Scientist: The target is the cobalamin biosynthesis protein CbiG from Tritonibacter multivorans: MICAGLGLNSAVTADELAELLAQAPQRPEQIAILRSKQTVQGFTAFASLCPIKVIALDETEIVGEQVLTHSERVFARFGTGSVAEALALVAARLSTEPPAQAQLLGPRLISSSGHATLALAATTPAETQT

The starting nanobody, numbered sequentially along its chain, is: QVQLVESGGGLAKPGGSLRLSCVATGTLSRITDMGWYRQAPGKDRELVAEISEDGTTKYADSVKGRFTISRDDAKNAVYLQMSDLKSEDTAVYYCNITEERRLHGRLGDYLYWGQGTRVTVSS

Structure prediction before any mutation:
Amino acid sequence: MICAGLGLNSAVTADELAELLAQAPQRPEQIAILRSKQTVQGFTAFASLCPIKVIALDETEIVGEQVLTHSERVFARFGTGSVAEALALVAARLSTEPPAQAQLLGPRLISSSGHATLALAATTPAETQT
Amino acid sequence: QVQLVESGGGLAKPGGSLRLSCVATGTLSRITDMGWYRQAPGKDRELVAEISEDGTTKYADSVKGRFTISRDDAKNAVYLQMSDLKSEDTAVYYCNITEERRLHGRLGDYLYWGQGTRVTVSS
């Protein structure tokens, strides 16, 4: 299963989010955002027309996620190096019952304005360890 | 595909009334919260009213005693009865629905937003 994580600020537009999703190298089956961002105008307009399921996750659920981006500013605020990459990993791991392992499919994408970021993660094959 | 369809907005005079409706189309399993938000030009989107699965309601202070939220789970619908309308109630009103994610240890909710219905209160 492929899941996206979406990081955004209050200045984002719905057109930017749609364009950013269209740039993804693979189509995600689910998109995760922070619950604290669920009322941002550009996001709510995007979500009202989005055919992909959207999931709200709490900030506490992404703390400590090991990601490719190492932003010290983001780590100080959220406890991870990248909100988008962390959301993608958490969403992918918890897309199955029981939870699967997941990995990022590459570095995050950034919208042309810089107001939004998108990361993709996929479930990985089960490991043989016990 | 789930879509939320709002209706009932329009033009009202101060002291007037409007009833907003929002119906979810498509298949939903378990709706936890349903609510109404509004956004006036140049302002952030704010909560107006929310109703939980057990019928518990929450209102913004600015609308308490004037607005009433209700839900009809058989129709996947949420309603906002607006009375004693004021000019500061002028905004686009958005329906929001959350759906329980059916994984054990419930983590996160599915989010749905409507496209909005405009309410204008003018003398």
């Amino acid at each position: 299963m492929i899941c996206a994580g979406l990081g955004l600020n209050s200045a984002v537009t719905a057109d930017e989010l749609a364009e950013l999703l269209a740039q993804a190298p693979q189509r995600p089956e689910q998109i995760a955002i922070l619950r604290s961002k669920q009322t941002v105008q550009g996001f709510t307009a995007f979500a009202s027309l989005c055919p992909i399921k959207v999931i709200a996750l709490d900030e506490t659920e992404i703390v400590g996620e090991q990601v490719l981006t190492h932003s010290e500013r983001v780590f100080a605020r959220f406890g991870t190096g990248s909100v988008a990459e962390a959301l993608a990993l958490v969403a992918a791991r918890l897309s199955t019952e029981p939870p699967a392992q997941a990995q990022l499919l590459g570095p995050r994408l950034i919208s042309s304005s810089g107001h939004a970021t998108l990361a993709l993660a996929a479930t990985t094959p089960a490991e043989t360890q016990t | 595909q789930v879509q939320l369809v709002e209706s009932g907005g329009g033009l009202a005079k101060p002291g007037g009334s409007l009833r907003l409706s929002c119906v979810a189309t498509g298949t939903l399993s378990r709706i936890t919260d349903m609510g109404w938000y509004r956004q006036a030009p140049g302002k952030d989107r704010e909560l107006v009213a929310e109703i939980s699965e057990d019928g518990t309601t929450k209102y913004a202070d600015s609308v308490k005693g004037r607005f009433t939220i209700s839900r009809d789970d058989a129709k996947n619908a949420v309603y906002l009865q607006m009375s004693d309308l004021k000019s500061e109630d002028t905004a686009v009103y958005y329906c929001n629905i959350t759906e329980e994610r059916r994984l054990h240890g419930r983590l996160g909710d599915y989010l749905y937003w409507g496209q909005g219905t405009r309410v204008t209160v003018s003398s």

Colleague: Every structure and outcome here is a computed prediction, not a measurement.

Scientist: First comes Leu103Asn, in the binder's CDR3 loop, where leucine only grazes the target's Leu94 and Ser95. What happens?

Colleague: Predicted affinity falls sharply, and no reliable binding pose emerges. Such light contacts don't explain so large a loss; perhaps leucine helps shape the loop.

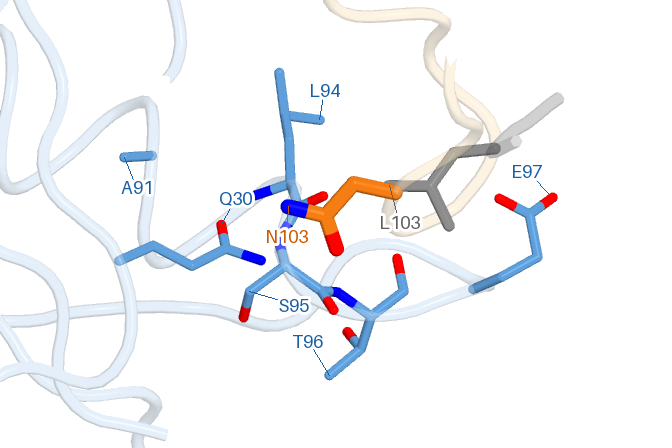
Leu103Asn overlaid on the parent's pose near target Leu94 and Ser95, with the old side chain gray, the new one orange and target residues blue. In every panel, a dashed line is a polar contact in that particular model; the text counts only contacts that most of the models share.

Scientist: And Asp109Tyr? This CDR3 aspartate forms a salt bridge with target Arg35 and backbone hydrogen bonding with Ala56.

Colleague: The calculation strongly favors it, so it becomes the parent sequence. Tyrosine keeps the backbone pairing, hydrogen-bonds to Arg35 and lies against both Arg35 and Ala56, while framework contacts rearrange. The ring's added packing probably outweighs the lost charge pair.

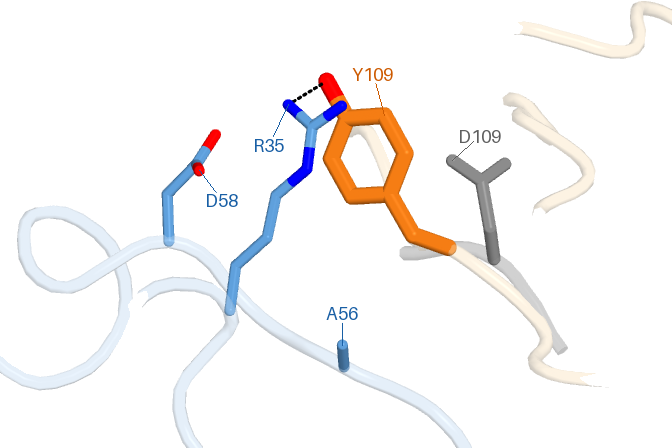
Asp109Tyr beside target Arg35, Ala56 and Asp58.

Scientist: Next is Asp33Glu/Arg106Val. Asp33, in CDR1, brushes target Arg35, while Arg106, in CDR3, forms a salt bridge with target Glu61.

Colleague: The modelled interaction gets stronger, and both swaps carry forward. Glu33 has no lasting contact, while Val106 rests against target Glu61 and Leu94. Nonpolar packing may suit that spot, though neither swap is isolated.

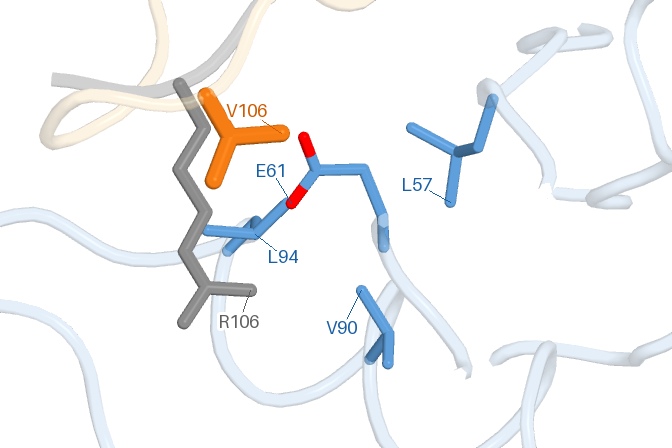
Arg106Val near target Glu61 and Leu94.

Scientist: What about Val106Asp/Tyr109Glu, replacing that valine and the tyrosine on target Arg35 and Ala56?

Colleague: It is expected to be a much weaker binder, with no dependable pose. Asp106 could repel target Glu61, and Glu109 lacks the ring; either might be responsible.

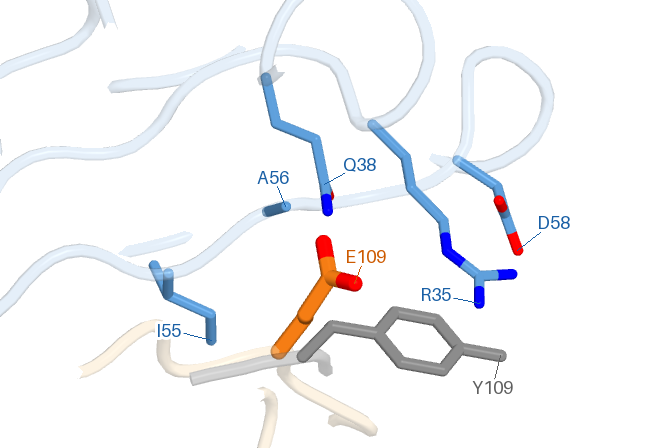
Tyr109Glu overlaid on the parent's pose near target Arg35 and Ala56.

Scientist: Take Leu103Trp/Tyr109Asp. Leu103 now skims target Ile55 and Leu94, and Tyr109 still covers Arg35 and Ala56.

Colleague: It is heavily disfavored by the calculation. Trp103 reaches target Ile55, Leu57 and Leu94, and Asp109 restores the salt bridge, but the binder's His104 leaves Leu94. Losing the tyrosine probably contributes, given its earlier benefit.

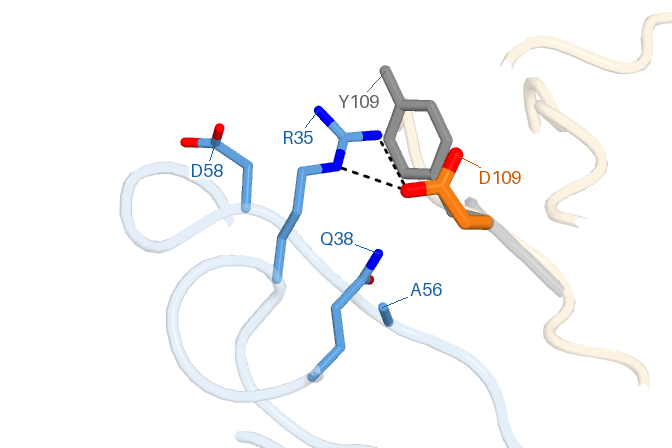
Tyr109Asp near target Arg35 and Ala56.

Scientist: How does Leu103Tyr/Val106Thr fare? Both original residues meet target Leu94, the leucine only faintly, and the valine also touches Glu61.

Colleague: Predicted affinity drops steeply. Thr106 keeps valine's partners, and Tyr103 settles against target Leu94 and Glu97. The binder's His104 loses Leu94, Thr96 and Glu97, so the ring may disturb the loop, though threonine's polarity could also matter.

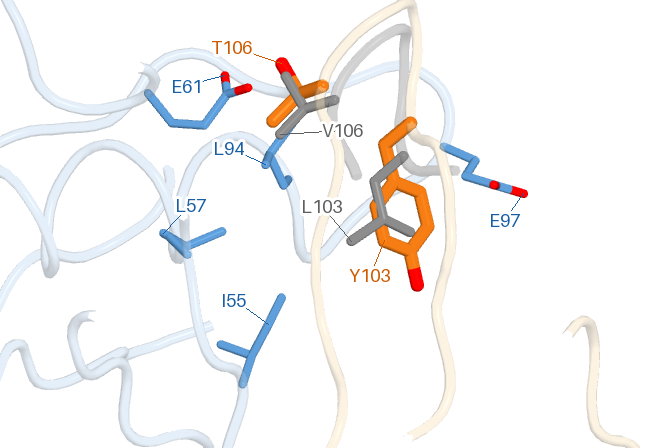
Leu103Tyr/Val106Thr near target Glu61, Leu94 and Glu97.

Scientist: Consider Leu103Gln/Tyr112Leu. These CDR3 residues make only glancing contacts, Leu103 with target Ile55 and Leu94, Tyr112 with Lys53.

Colleague: That is expected to hurt badly. Gln103 hardly reaches target Leu94, Leu112 has no stable partner, and framework contacts with target Thr44 and Ala47 loosen. These small changes don't readily account for the loss.

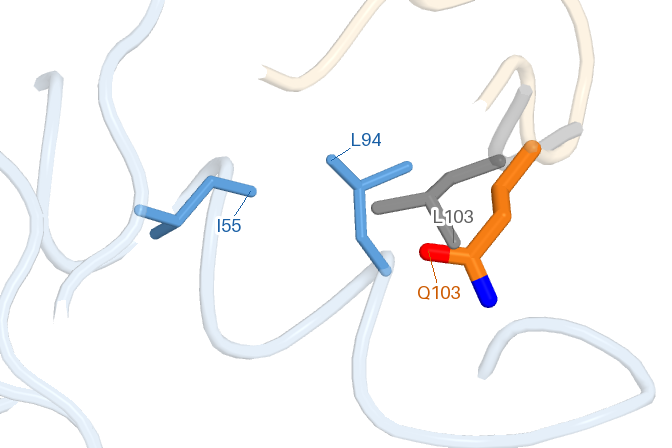
Leu103Gln near target Ile55 and Leu94.

Scientist: And Leu103Arg alone, at that same light contact with target Ile55 and Leu94?

Colleague: The modelled interaction gets weaker, although arginine gains a salt bridge with target Glu97 and a hydrogen bond to Leu94's backbone. Those bonds may not make up for whatever support leucine gives the loop.

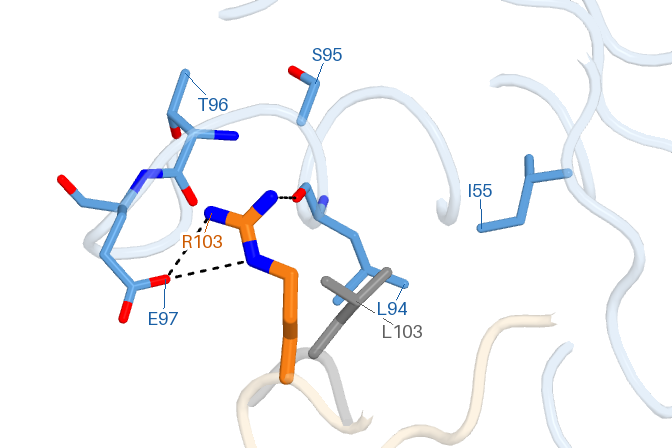
Leu103Arg near target Leu94 and Glu97.

Scientist: Now Tyr109Asp/Leu111Phe. Tyr109 lies on target Arg35 and Ala56; Leu111, also in CDR3, nestles against Gln38, Phe43 and Val54, pairing with Val54's backbone.

Colleague: The calculation strongly disfavors it and finds no convincing pose. Phenylalanine may crowd leucine's site, but removing the tyrosine could also explain the result.

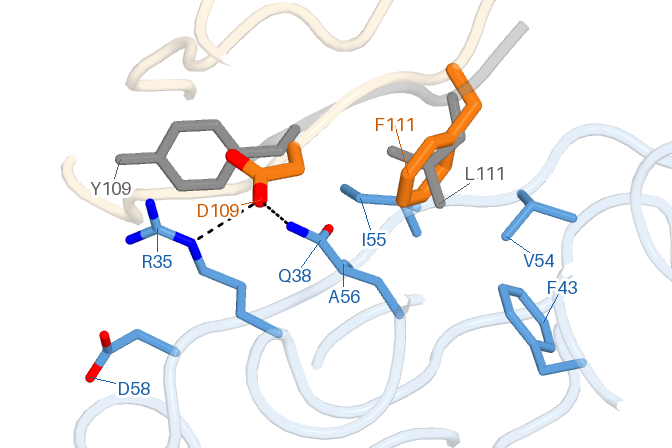
Tyr109Asp/Leu111Phe near target Arg35, Gln38, Phe43, Val54 and Ala56.

Scientist: What does Leu111Trp do by itself, in that site between target Gln38, Phe43 and Val54?

Colleague: Predicted affinity plunges, and the pose is again uncertain. The site probably can't fit so bulky a ring while preserving the backbone pairing.

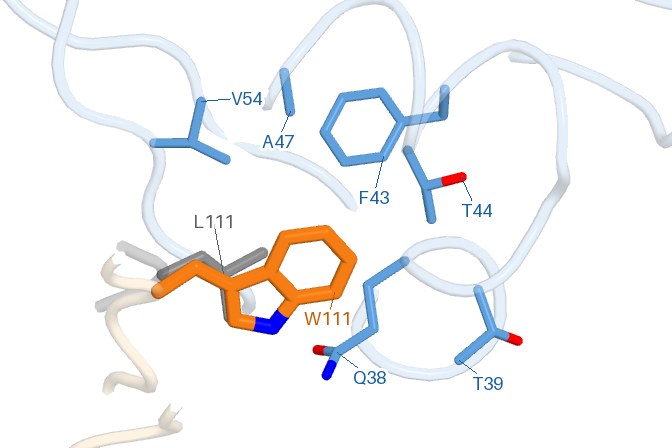
Leu111Trp near target Gln38, Phe43 and Val54.

Scientist: Then Leu103Trp/Tyr109Trp, changing the leucine that grazes target Ile55 and Leu94 and the tyrosine hydrogen-bonded to Arg35?

Colleague: This is expected to be a weaker binder. Trp103 touches target Leu94; Trp109 keeps the backbone pairing and covers Arg35, Ala56 and Leu57, but lacks the hydrogen bond to Arg35. The loss is smaller than with Leu103Trp/Tyr109Asp, suggesting that a ring suits position 109 better than an acid.

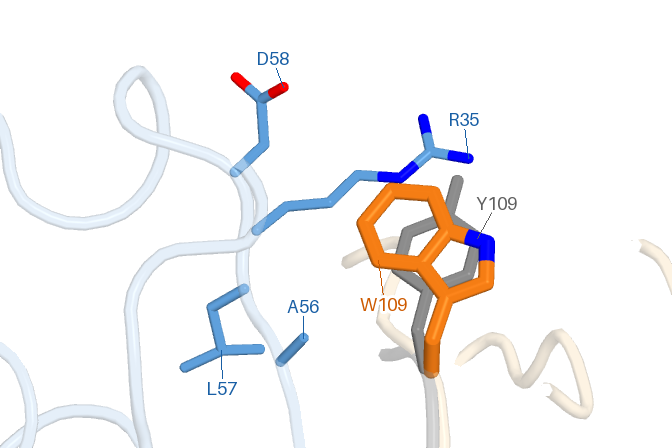
Tyr109Trp near target Arg35, Ala56 and Leu57.

Scientist: Suppose Tyr109Arg replaces the ring on target Arg35 and Ala56.

Colleague: The modelled interaction gets far weaker, with no trustworthy pose. Arginine likely sacrifices the aromatic packing while bringing like charges together at Arg35.

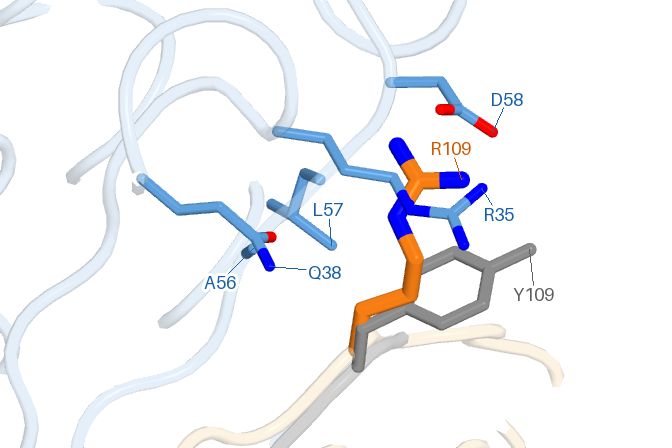
Tyr109Arg overlaid on the parent's pose near target Arg35 and Ala56.

Scientist: How about Gly108Val/Tyr110Phe in CDR3? The glycine scarcely touches target Ile55, Ala56 and Leu57, and the tyrosine rests on Lys53 and Ile55.

Colleague: Predicted affinity rises, making this the new parent sequence. Val108 packs against target Ile55 and Leu57, while Phe110 keeps tyrosine's partners. Covering that nonpolar strand surface plausibly helps, though the swaps' contributions can't be separated.

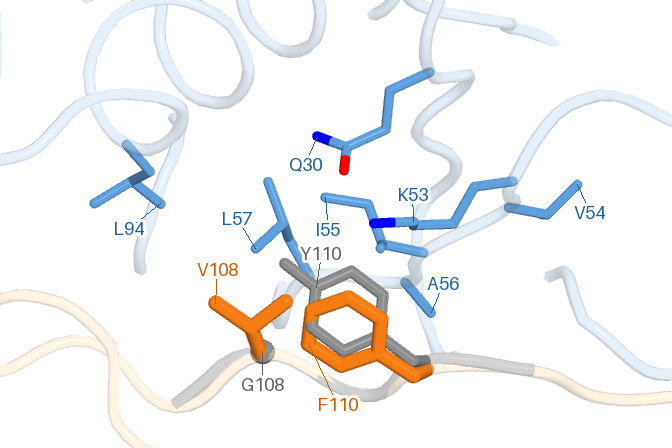
Gly108Val/Tyr110Phe near target Lys53, Ile55 and Leu57.

Scientist: Next, His104Arg/Val106Tyr. His104, in CDR3, contacts target Leu94, Glu97 and Pro99 and hydrogen-bonds to Glu97 and Thr96's backbone. Val106 sits on Glu61 and Leu94.

Colleague: The pair is expected to hurt. Arg104 keeps histidine's packing and bonds to the backbone of target Leu94 and Thr96, and Tyr106 adds Val90. But the binder's Tyr109 and Arg45 lose hydrogen bonds to target Arg35 and Thr44, respectively, so the extra bulk may shift the binder.

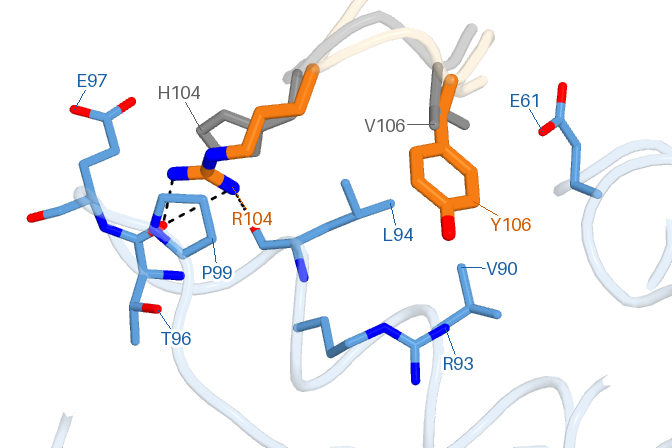
His104Arg/Val106Tyr near target Glu61, Val90, Leu94 and Glu97.

Scientist: And His104Tyr/Phe110Met, changing that histidine by target Thr96 and Glu97 and the phenylalanine on Lys53 and Ile55?

Colleague: The calculation disfavors it. Tyr104 lies along target Glu97, Pro98 and Pro99 without histidine's hydrogen bonds, and the binder's Arg45 loses its bond to Thr44. Met110 keeps the same partners, perhaps fitting less snugly than a ring. The cause remains unclear.

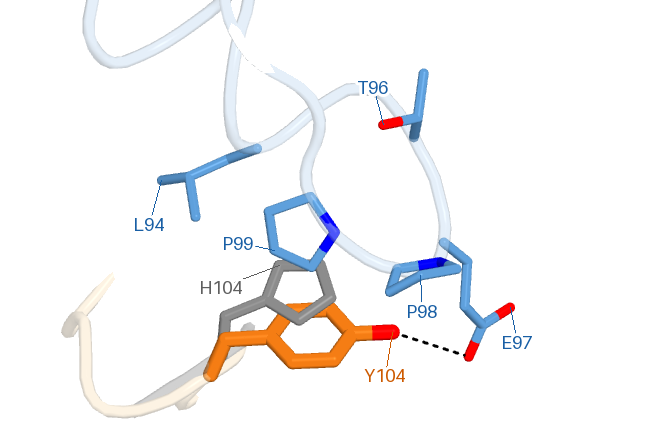
His104Tyr near target Glu97, Pro98 and Pro99.

Scientist: What of Thr56Arg/His104Ser? The binder's Thr56, in CDR2, has no steady contact, while His104 engages target Leu94, Thr96, Glu97 and Pro99.

Colleague: Predicted affinity is essentially unchanged, and the parent sequence stays. Arg56 finds no lasting partner, and Ser104 retains only target Pro99. Histidine's hydrogen bonds therefore seem dispensable, unless Arg56 compensates indirectly.

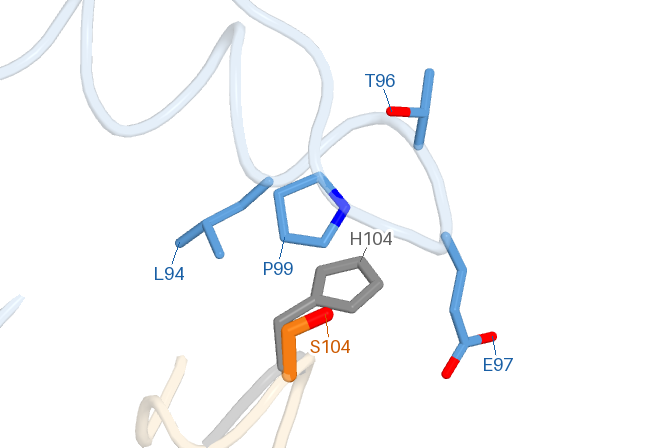
His104Ser near target Glu97 and Pro99.

Scientist: And Leu111Arg? Leucine here leans on target Gln38 and Phe43 and pairs with Val54's backbone.

Colleague: A far weaker binder is expected. Arginine touches target Gln38 and bonds to its backbone, but loses Phe43 and the Val54 pairing, while the binder's Arg45 leaves Thr44. A long, charged side chain probably fits this partly nonpolar site poorly.

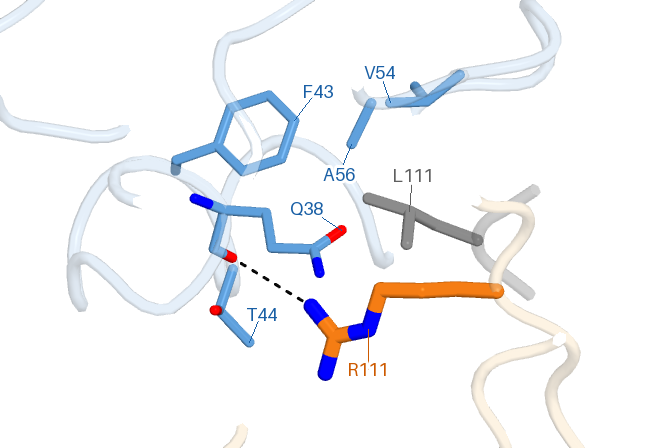
Leu111Arg near target Gln38, Phe43 and Val54.

Scientist: Which design comes out best overall?

Colleague: The one carrying Asp33Glu/Arg106Val/Gly108Val/Asp109Tyr/Tyr110Phe, with a confidently modelled interface and much higher predicted affinity than the start: QVQLVESGGGLAKPGGSLRLSCVATGTLSRITEMGWYRQAPGKDRELVAEISEDGTTKYADSVKGRFTISRDDAKNAVYLQMSDLKSEDTAVYYCNITEERRLHGVLVYFLYWGQGTRVTVSS

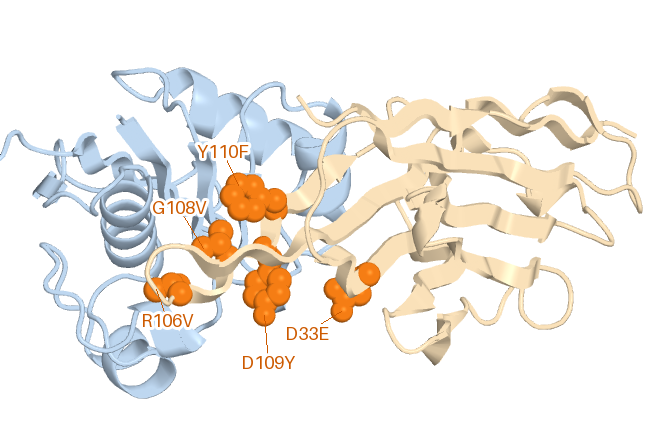
The final complex, with the target pale blue, the binder pale orange and side chains that differ from the start as orange spheres.

Scientist: So what does this target want from a binder?

Colleague: The predictions favor a CDR3 that pairs with the backbone of target Val54 and Ala56 and covers the neighboring surface. That means tyrosine at 109, to pack and hydrogen-bond against target Arg35, and leucine at 111, against Gln38 and Phe43. Valines at 106 and 108 and phenylalanine at 110 supply nonpolar contact with target Leu94, Leu57 and Ile55, though each arrives alongside another swap. Framework residues Tyr37, Asp44, Arg45 and Trp113 meet the target helix spanning Gln41 to Ser48.

The calculations also favor keeping Leu103 despite its slight contact, whereas position 104 appears to tolerate a small residue. They argue against charge at 109, against large rings or arginine at 111, and against assuming that an added salt bridge raises predicted affinity.